The target is a bacterial response regulator.

Target sequence: MTKLLIVEDNAFNRDMLGRRLQNRGYTLCYAETGEAALDIAQRELPDLVLMDIGLGDGIDGLETTRRLKHIPATSRMPVIALTAHALASDRERSLEAGCSDYDTKPVDMPRLLAKIEALLPAVGN

Starting minibinder sequence: MSEHARAVIRFYEEMYRNLEDYLIEELRDKGGPMEELLGLAIRAADSYLREARDYYGLDGAELEVLRRSFERQYREHERALRRAAAR

Predicted complex (target, then binder):
Amino acid sequence: MTKLLIVEDNAFNRDMLGRRLQNRGYTLCYAETGEAALDIAQRELPDLVLMDIGLGDGIDGLETTRRLKHIPATSRMPVIALTAHALASDRERSLEAGCSDYDTKPVDMPRLLAKIEALLPAVGN
Amino acid sequence: MSEHARAVIRFYEEMYRNLEDYLIEELRDKGGPMEELLGLAIRAADSYLREARDYYGLDGAELEVLRRSFERQYREHERALRRAAAR
Repeated sequence: MTKLLIVEDNAFNRDMLGRRLQNRGYTLCYAETGEAALDIAQRELPDLVLMDIGLGDGIDGLETTRRLKHIPATSRMPVIALTAHALASDRERSLEAGCSDYDTKPVDMPRLLAKIEALLPAVGN
Repeated sequence: MSEHARAVIRFYEEMYRNLEDYLIEELRDKGGPMEELLGLAIRAADSYLREARDYYGLDGAELEVLRRSFERQYREHERALRRAAAR
């Protein structure tokens, strides 16, 4: 069962995305801050991380991603950045932080699912 | 209005518009009650207005533009939920 970590500080955004992914057969874990994401990623070992770049308190999503990439247990986890703006600088900054891909909010579920599937190992659909 | 403020308003308008599908899914999966689902819509709008103010720095006039948009969208969400509940 593929496990995803959603890092999002807004409860409504987090619950909405989580429910939609859960309905697609994913197991979810959640973090409300970048600091919590570091802890939870090491404990739960998700197969992929969905990282809200605009985390309001604490370290932001790009810094969180950089730290995940420096921790051996989590360094290979694909990270998809989710951003409010689809600016070229946001894409470049996400890739520089170590994100494997990025997407925009509000989430377009077909597009996000395709990006998730592209970054996961082949698993019988 | 600045380019920044327009982008923030557009972003939250789309986020709130996207809430309708989520509310309908909640109704179908858990059956309501309608008042709780409408309460979620109200609280989501309040949360988004707070973020627009605190994280993105919108001023009172800019927030009022967003609030009025949410008021219009709330009525649309209510209608969509009532139609879904009648089925």

All structures, and whether each change helps or hurts binding, are computed predictions that no measurement has confirmed.

What does the replacement E51Y do? In the binder's second helix, E51 rests against target N10 and hydrogen-bonds to it, while lying near the like charge of target D9.

Result: A large predicted loss against the starting design, which remains the running best. The model cannot place the variant reliably. Tyrosine removes a possible repulsion, but its bulk, or the loss of the hydrogen bond, may cost much more.

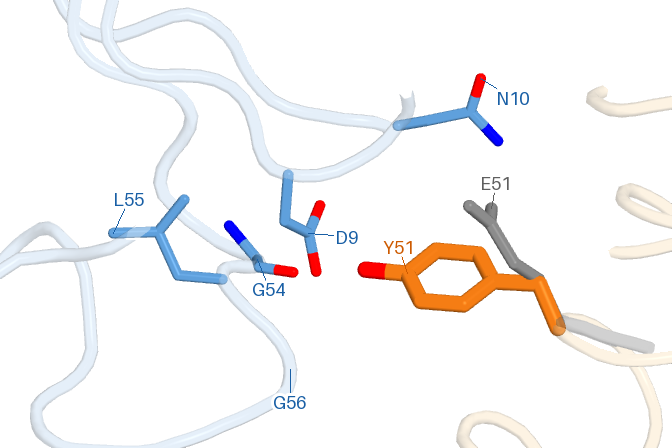
E51Y is laid onto the starting pose, with the old side chain gray, the new one orange and target D9, N10 and G54 to G56 blue. Only one of the repeated predictions is pictured each time, with dashes for its possible hydrogen bonds; the text follows the consensus of the predictions, so the two can differ.

How does F11D fare? The ring of F11, in the binder's first helix, lies against target A84 and K105.

Result: Predicted binding is much weaker, and no dependable pose emerges. Although aspartate could in principle pair with lysine, this patch seems to prefer a broad nonpolar surface against the alanine and the lysine's carbon chain.

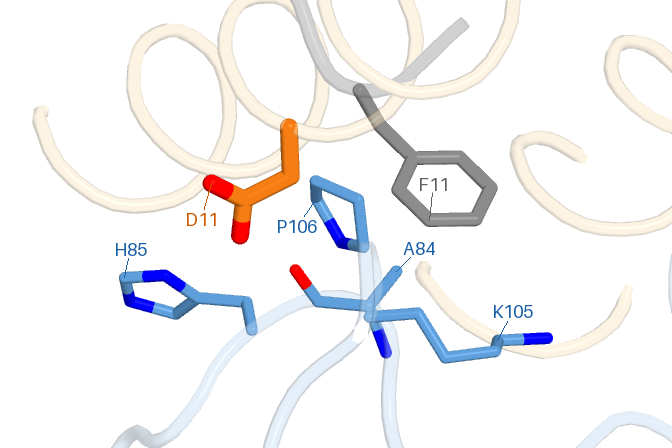
F11D is shown with target A84, H85, K105 and P106.

What happens with Y22K? Binder Y22, further along the first helix, leans on target M16 and R19.

Result: The variant ranks far lower, and its position on the target is uncertain. Lysine gives up the aromatic face and brings a positive charge toward the target's arginines, either of which could be responsible.

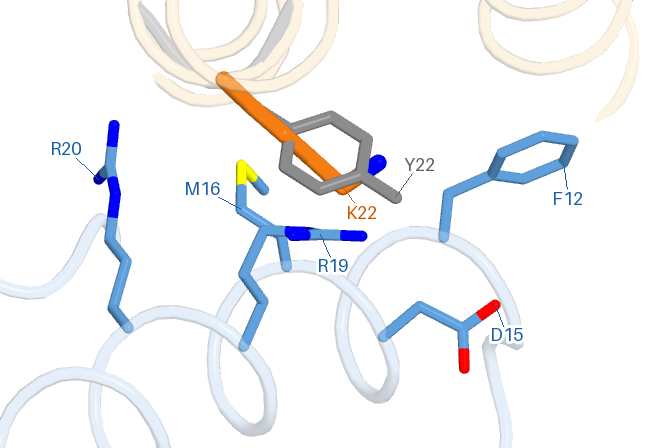
Y22K is overlaid on the starting pose near target M16, R19 and R20.

What is the effect of N18D? N18, in the binder's first helix, sits against target P106.

Result: By the model, this variant is far less likely to bind, and it has no well-defined placement. The two side chains are similar in shape, which suggests that a negative charge is poorly tolerated beside the nonpolar proline ring.

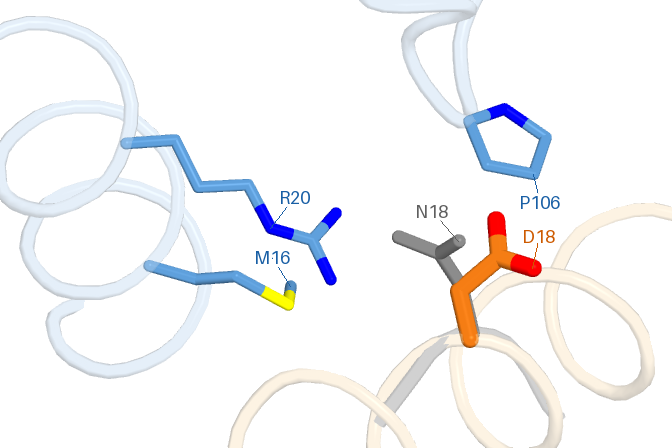
N18D is laid onto the starting pose beside target M16, R20 and P106.

How does E14F compare with the running best? Binder E14, a helical turn before N18, also touches target P106.

Result: It underperforms by a wide margin in silico. Aromatic rings often stack well on proline, but with no trustworthy pose there are no contacts to explain why this one fares poorly.

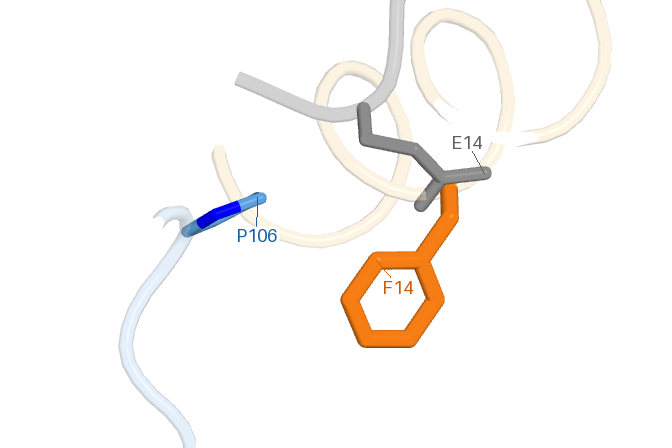
E14F is shown next to target P106.

What does Y22M do? Methionine takes the place of the first-helix tyrosine that lies against target M16 and R19.

Result: The predicted loss is large, and the model settles on no clear arrangement. Since an uncharged chain does badly here, as lysine does, the missing tyrosine is a likelier common cause than charge alone.

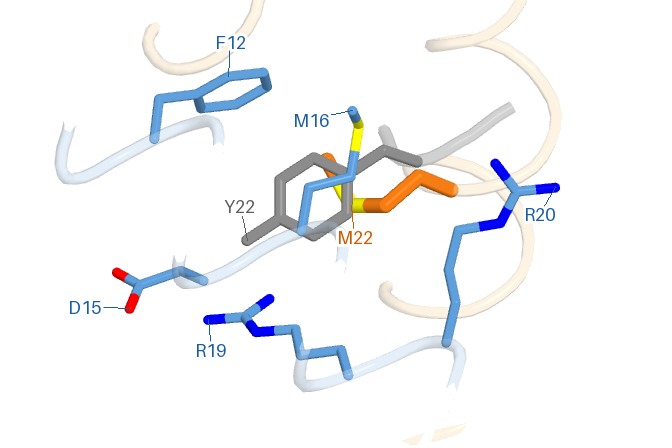
Y22M appears with target F12, D15, M16, R19 and R20.

Where does M15Y rank? M15, in the binder's first helix, nestles against target K105 and P106.

Result: Far below the starting design, which is still the running best. The complex cannot be modelled with confidence. Flexible methionine may fit a space that a rigid, wider ring cannot.

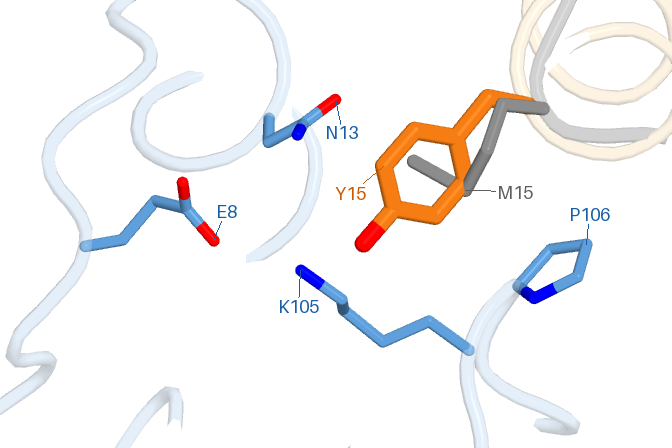
M15Y is superimposed on the starting pose among target E8, N13, K105 and P106.

What follows from Y55K? Y55, in the binder's second helix, rests on G56 in a target loop.

Result: A large predicted gain, and Y55K is carried forward in the running best. K55 forms a salt bridge with target D9 and a hydrogen bond to the backbone of target G54. Elsewhere, binder F11 meets target L87, binder L40 meets target F12, and binder E51 comes near the like charge of target E8. Lysine probably suits this acidic loop by supplying both a countercharge and a donor for a backbone carbonyl, and it may also offset the charge of binder E51.

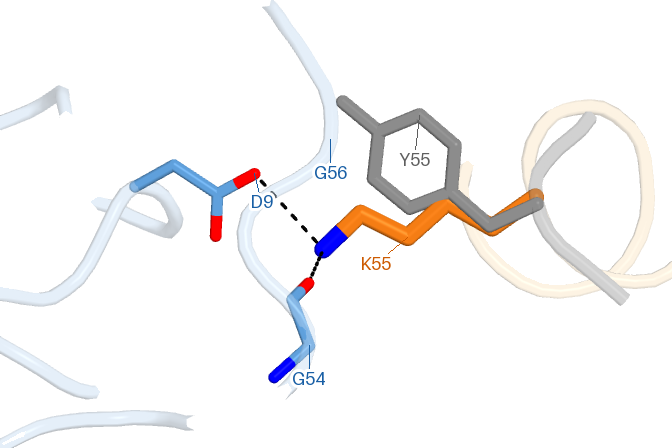
Y55K is shown with target D9, G54 and G56.

What does Y48F change? Y48, in the binder's second helix, touches target N13 and hydrogen-bonds to it.

Result: Predicted binding is weaker than for the running best, so tyrosine stays. F48 only grazes target N10 and N13, and binder F11 loses its contact with target L87. Phenylalanine lacks only the hydroxyl, which points to that group's hydrogen bond as a useful part of the interface.

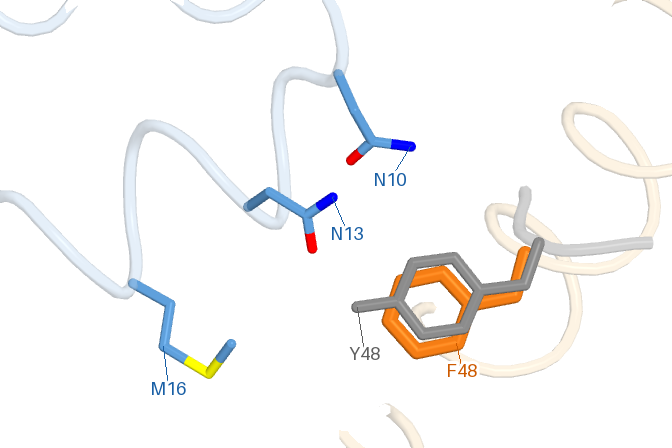
Y48F is drawn beside target N10, N13 and M16.

How does K30N fare? K30, near the end of the binder's first helix, makes only glancing contact with target R19.

Result: The ranking is essentially unchanged, and the replacement is not kept. N30 brushes the same arginine just as lightly, while binder F11 and Y56 lose contact with target L87. This peripheral position appears to contribute little in this design, even with a like charge removed.

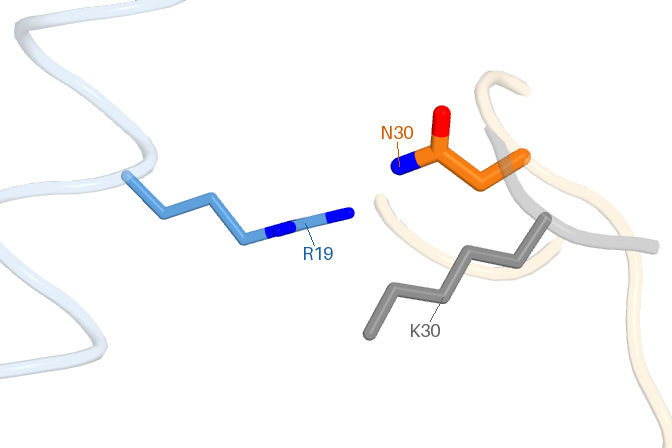
K30N is shown near target R19.

What happens with G32R? G32 lies in the loop after the binder's first helix and has no consistent contact with the target.

Result: The variant outperforms the running best in silico, so G32R joins Y55K. R32 sits close to target R19, a pairing of like charges that does not explain the gain. Binder K30 also takes over from binder D29 in hydrogen-bonding to target N23. Replacing a flexible glycine might adjust the loop and the adjoining helix end, but that is conjecture.

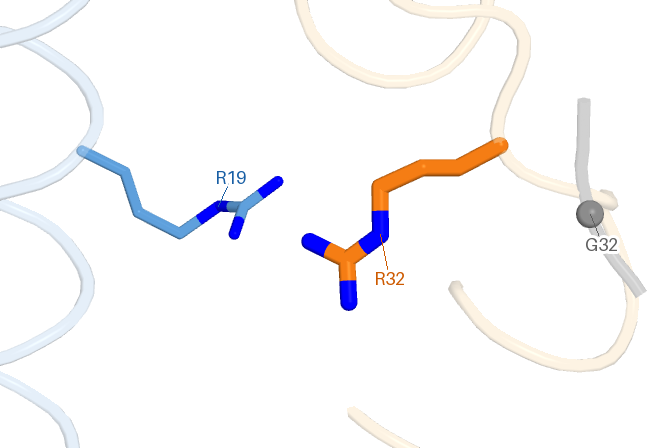
G32R is drawn with target R19.

What is the effect of Y48V? Valine replaces the second-helix tyrosine that lies against target N13 and shares a hydrogen bond with it.

Result: Binding is predicted to be much weaker, with no reliable pose. Valine removes the ring as well as the hydroxyl. The milder loss with phenylalanine, though seen in an earlier design, suggests that both reach and hydrogen bonding matter here.

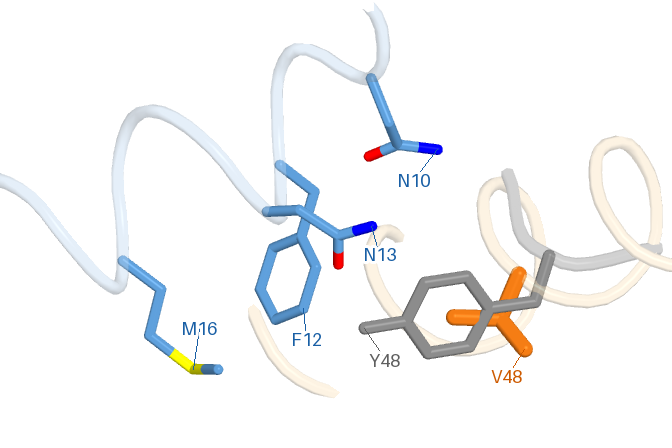
Y48V appears with target N10, F12, N13 and M16.

Where does Y22R rank? In the running best, binder Y22 lies across target M16, R19 and R20.

Result: Far lower, so it is set aside. The binder shifts on the target, and R22 keeps only the contact with target M16. The salt bridge from binder E25 to target R20 disappears, binder V8 and F11 leave target L87, and that same F11 picks up target P106. Charge repulsion may contribute, but the lysine, methionine and arginine results together suggest that this surface needs tyrosine's broad, flat side chain.

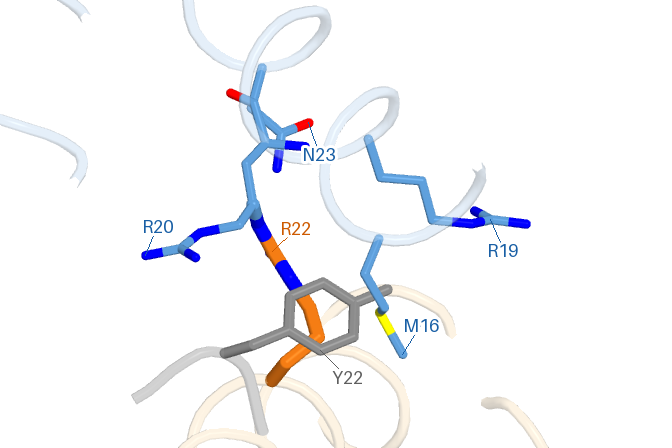
Y22R is shown among target M16, R19, R20 and N23.

What does A44V do? The small side chain of A44, in the binder's second helix, touches the ring of target F12.

Result: The variant is more likely to bind, by the model, and becomes the running best, keeping Y55K and G32R. V44 still meets target F12, and binder R43 and S47 gain contact with that ring. Binder L19 moves from target F12 to target M16, while binder V8 and F11 lose target L87. Valine's extra methyl groups plausibly make a snugger nonpolar seat for the target's phenylalanine.

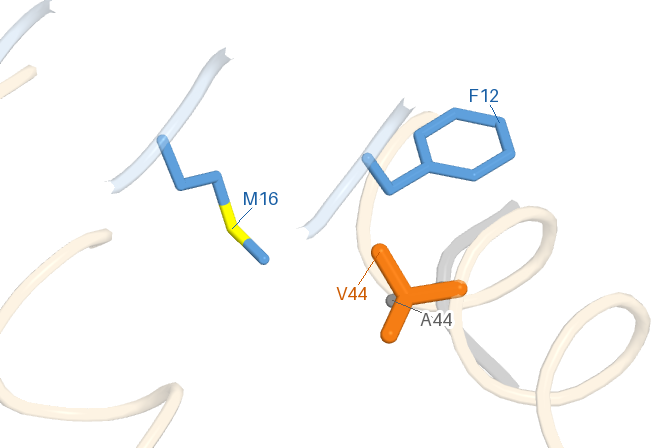
A44V is shown beside target F12 and M16.

How does F11D fare in this new background? Binder F11 still lies against target A84 and K105.

Result: A predicted loss, so phenylalanine stays. D11 touches target A84 but no longer rests on target K105, and forms no salt bridge with it. Binder K55 gains contact with target G56. The loss is smaller than in the starting design, perhaps because the rest of the interface now holds the binder in place better.

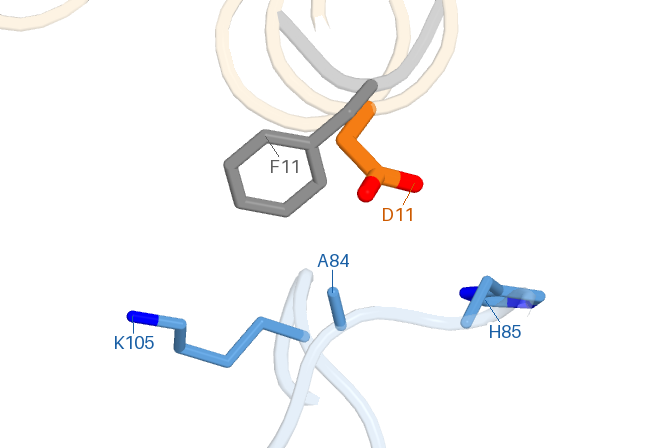
F11D is drawn with target A84, H85 and K105.

What follows from F11M? A flexible nonpolar chain replaces the first-helix ring that contacts target A84 and K105.

Result: It underperforms the running best in silico and is not kept. M11 reaches target A84, but neither it nor binder M15 now lies against target K105. Binder K55 again picks up target G56. Nonpolar character alone seems insufficient, and a flat ring may be needed to cover the target lysine's carbon chain.

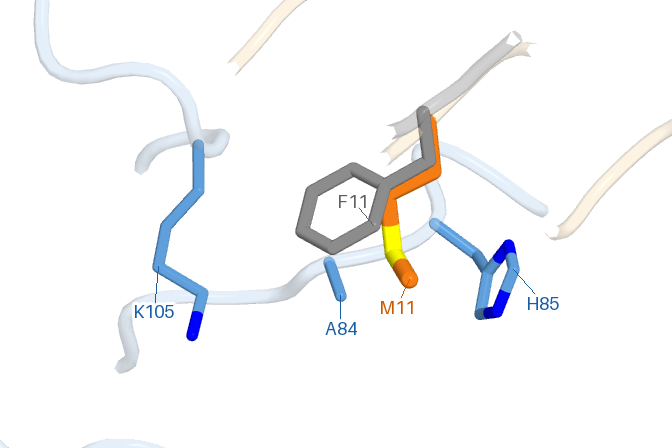
F11M appears beside target A84, H85 and K105.

What does F11Y change? It adds a hydroxyl to the binder ring that rests on target A84 and K105.

Result: Predicted binding is about the same, and the running best keeps F11. Y11 preserves both contacts and adds a hydrogen bond to target K105. The ring probably does the useful work, while the new bond may do little more than replace bonds to water.

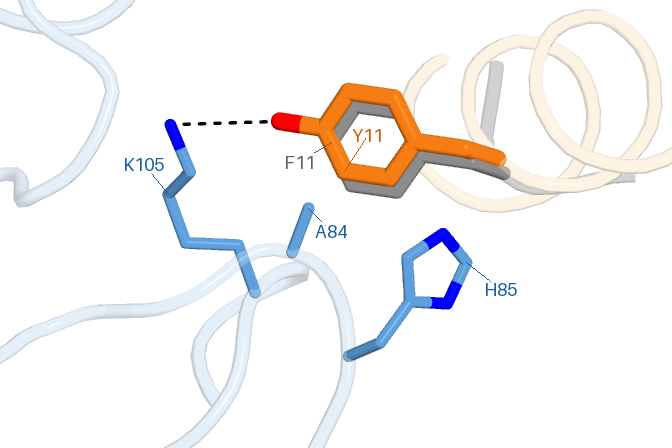
F11Y is shown with target A84, H85 and K105.

The best design overall carries G32R, A44V and Y55K. It ranks far higher than the start, and its interface is modelled with confidence.

Final sequence: MSEHARAVIRFYEEMYRNLEDYLIEELRDKGRPMEELLGLAIRVADSYLREARDKYGLDGAELEVLRRSFERQYREHERALRRAAAR

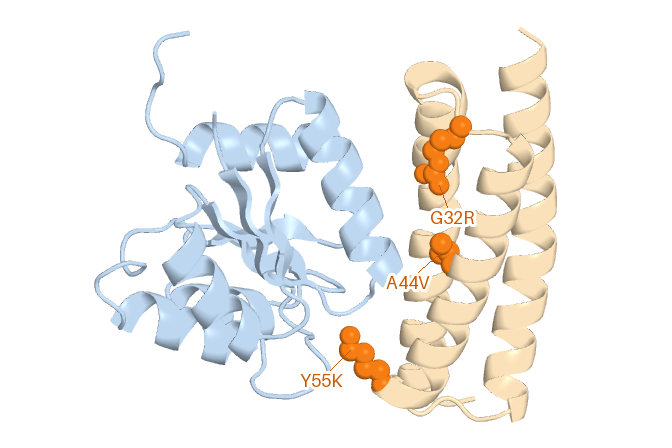
The whole final complex is shown with the target pale blue, the binder pale orange and the side chains that differ from the start as orange spheres.

The predictions favor a binder that meets this target with two helices. On the first, they favor an aromatic ring at position 11, either phenylalanine or tyrosine, against target A84 and K105, and tyrosine at 22 across target M16, R19 and R20. Binder E14, M15 and N18 gather around target P106, though each is compared with only one alternative. Binder E25 and E26 form modelled salt bridges with target R20 and R19, respectively, and are not themselves varied.

On the second helix, the largest predicted gain comes from lysine at 55, facing target D9 and the backbone of target G54. Valine is preferred to alanine at 44 against target F12, tyrosine at 48 offers its hydroxyl to target N13, and binder S47 and E51 hydrogen-bond to target N10. In the connecting loop, arginine is favored over glycine at 32, for reasons the contacts leave unclear.

The predictions argue against removing the binder's rings at 11, 22 or 48, dropping the hydroxyl at 48, placing aspartate at 11 or 18, and introducing the bulky aromatics tried at 14, 15 and 51. Charge alone is an unreliable guide here: the design with the strongest predicted binding still has like charges near binder R32 and E51, alongside close nonpolar packing and well-placed polar partners.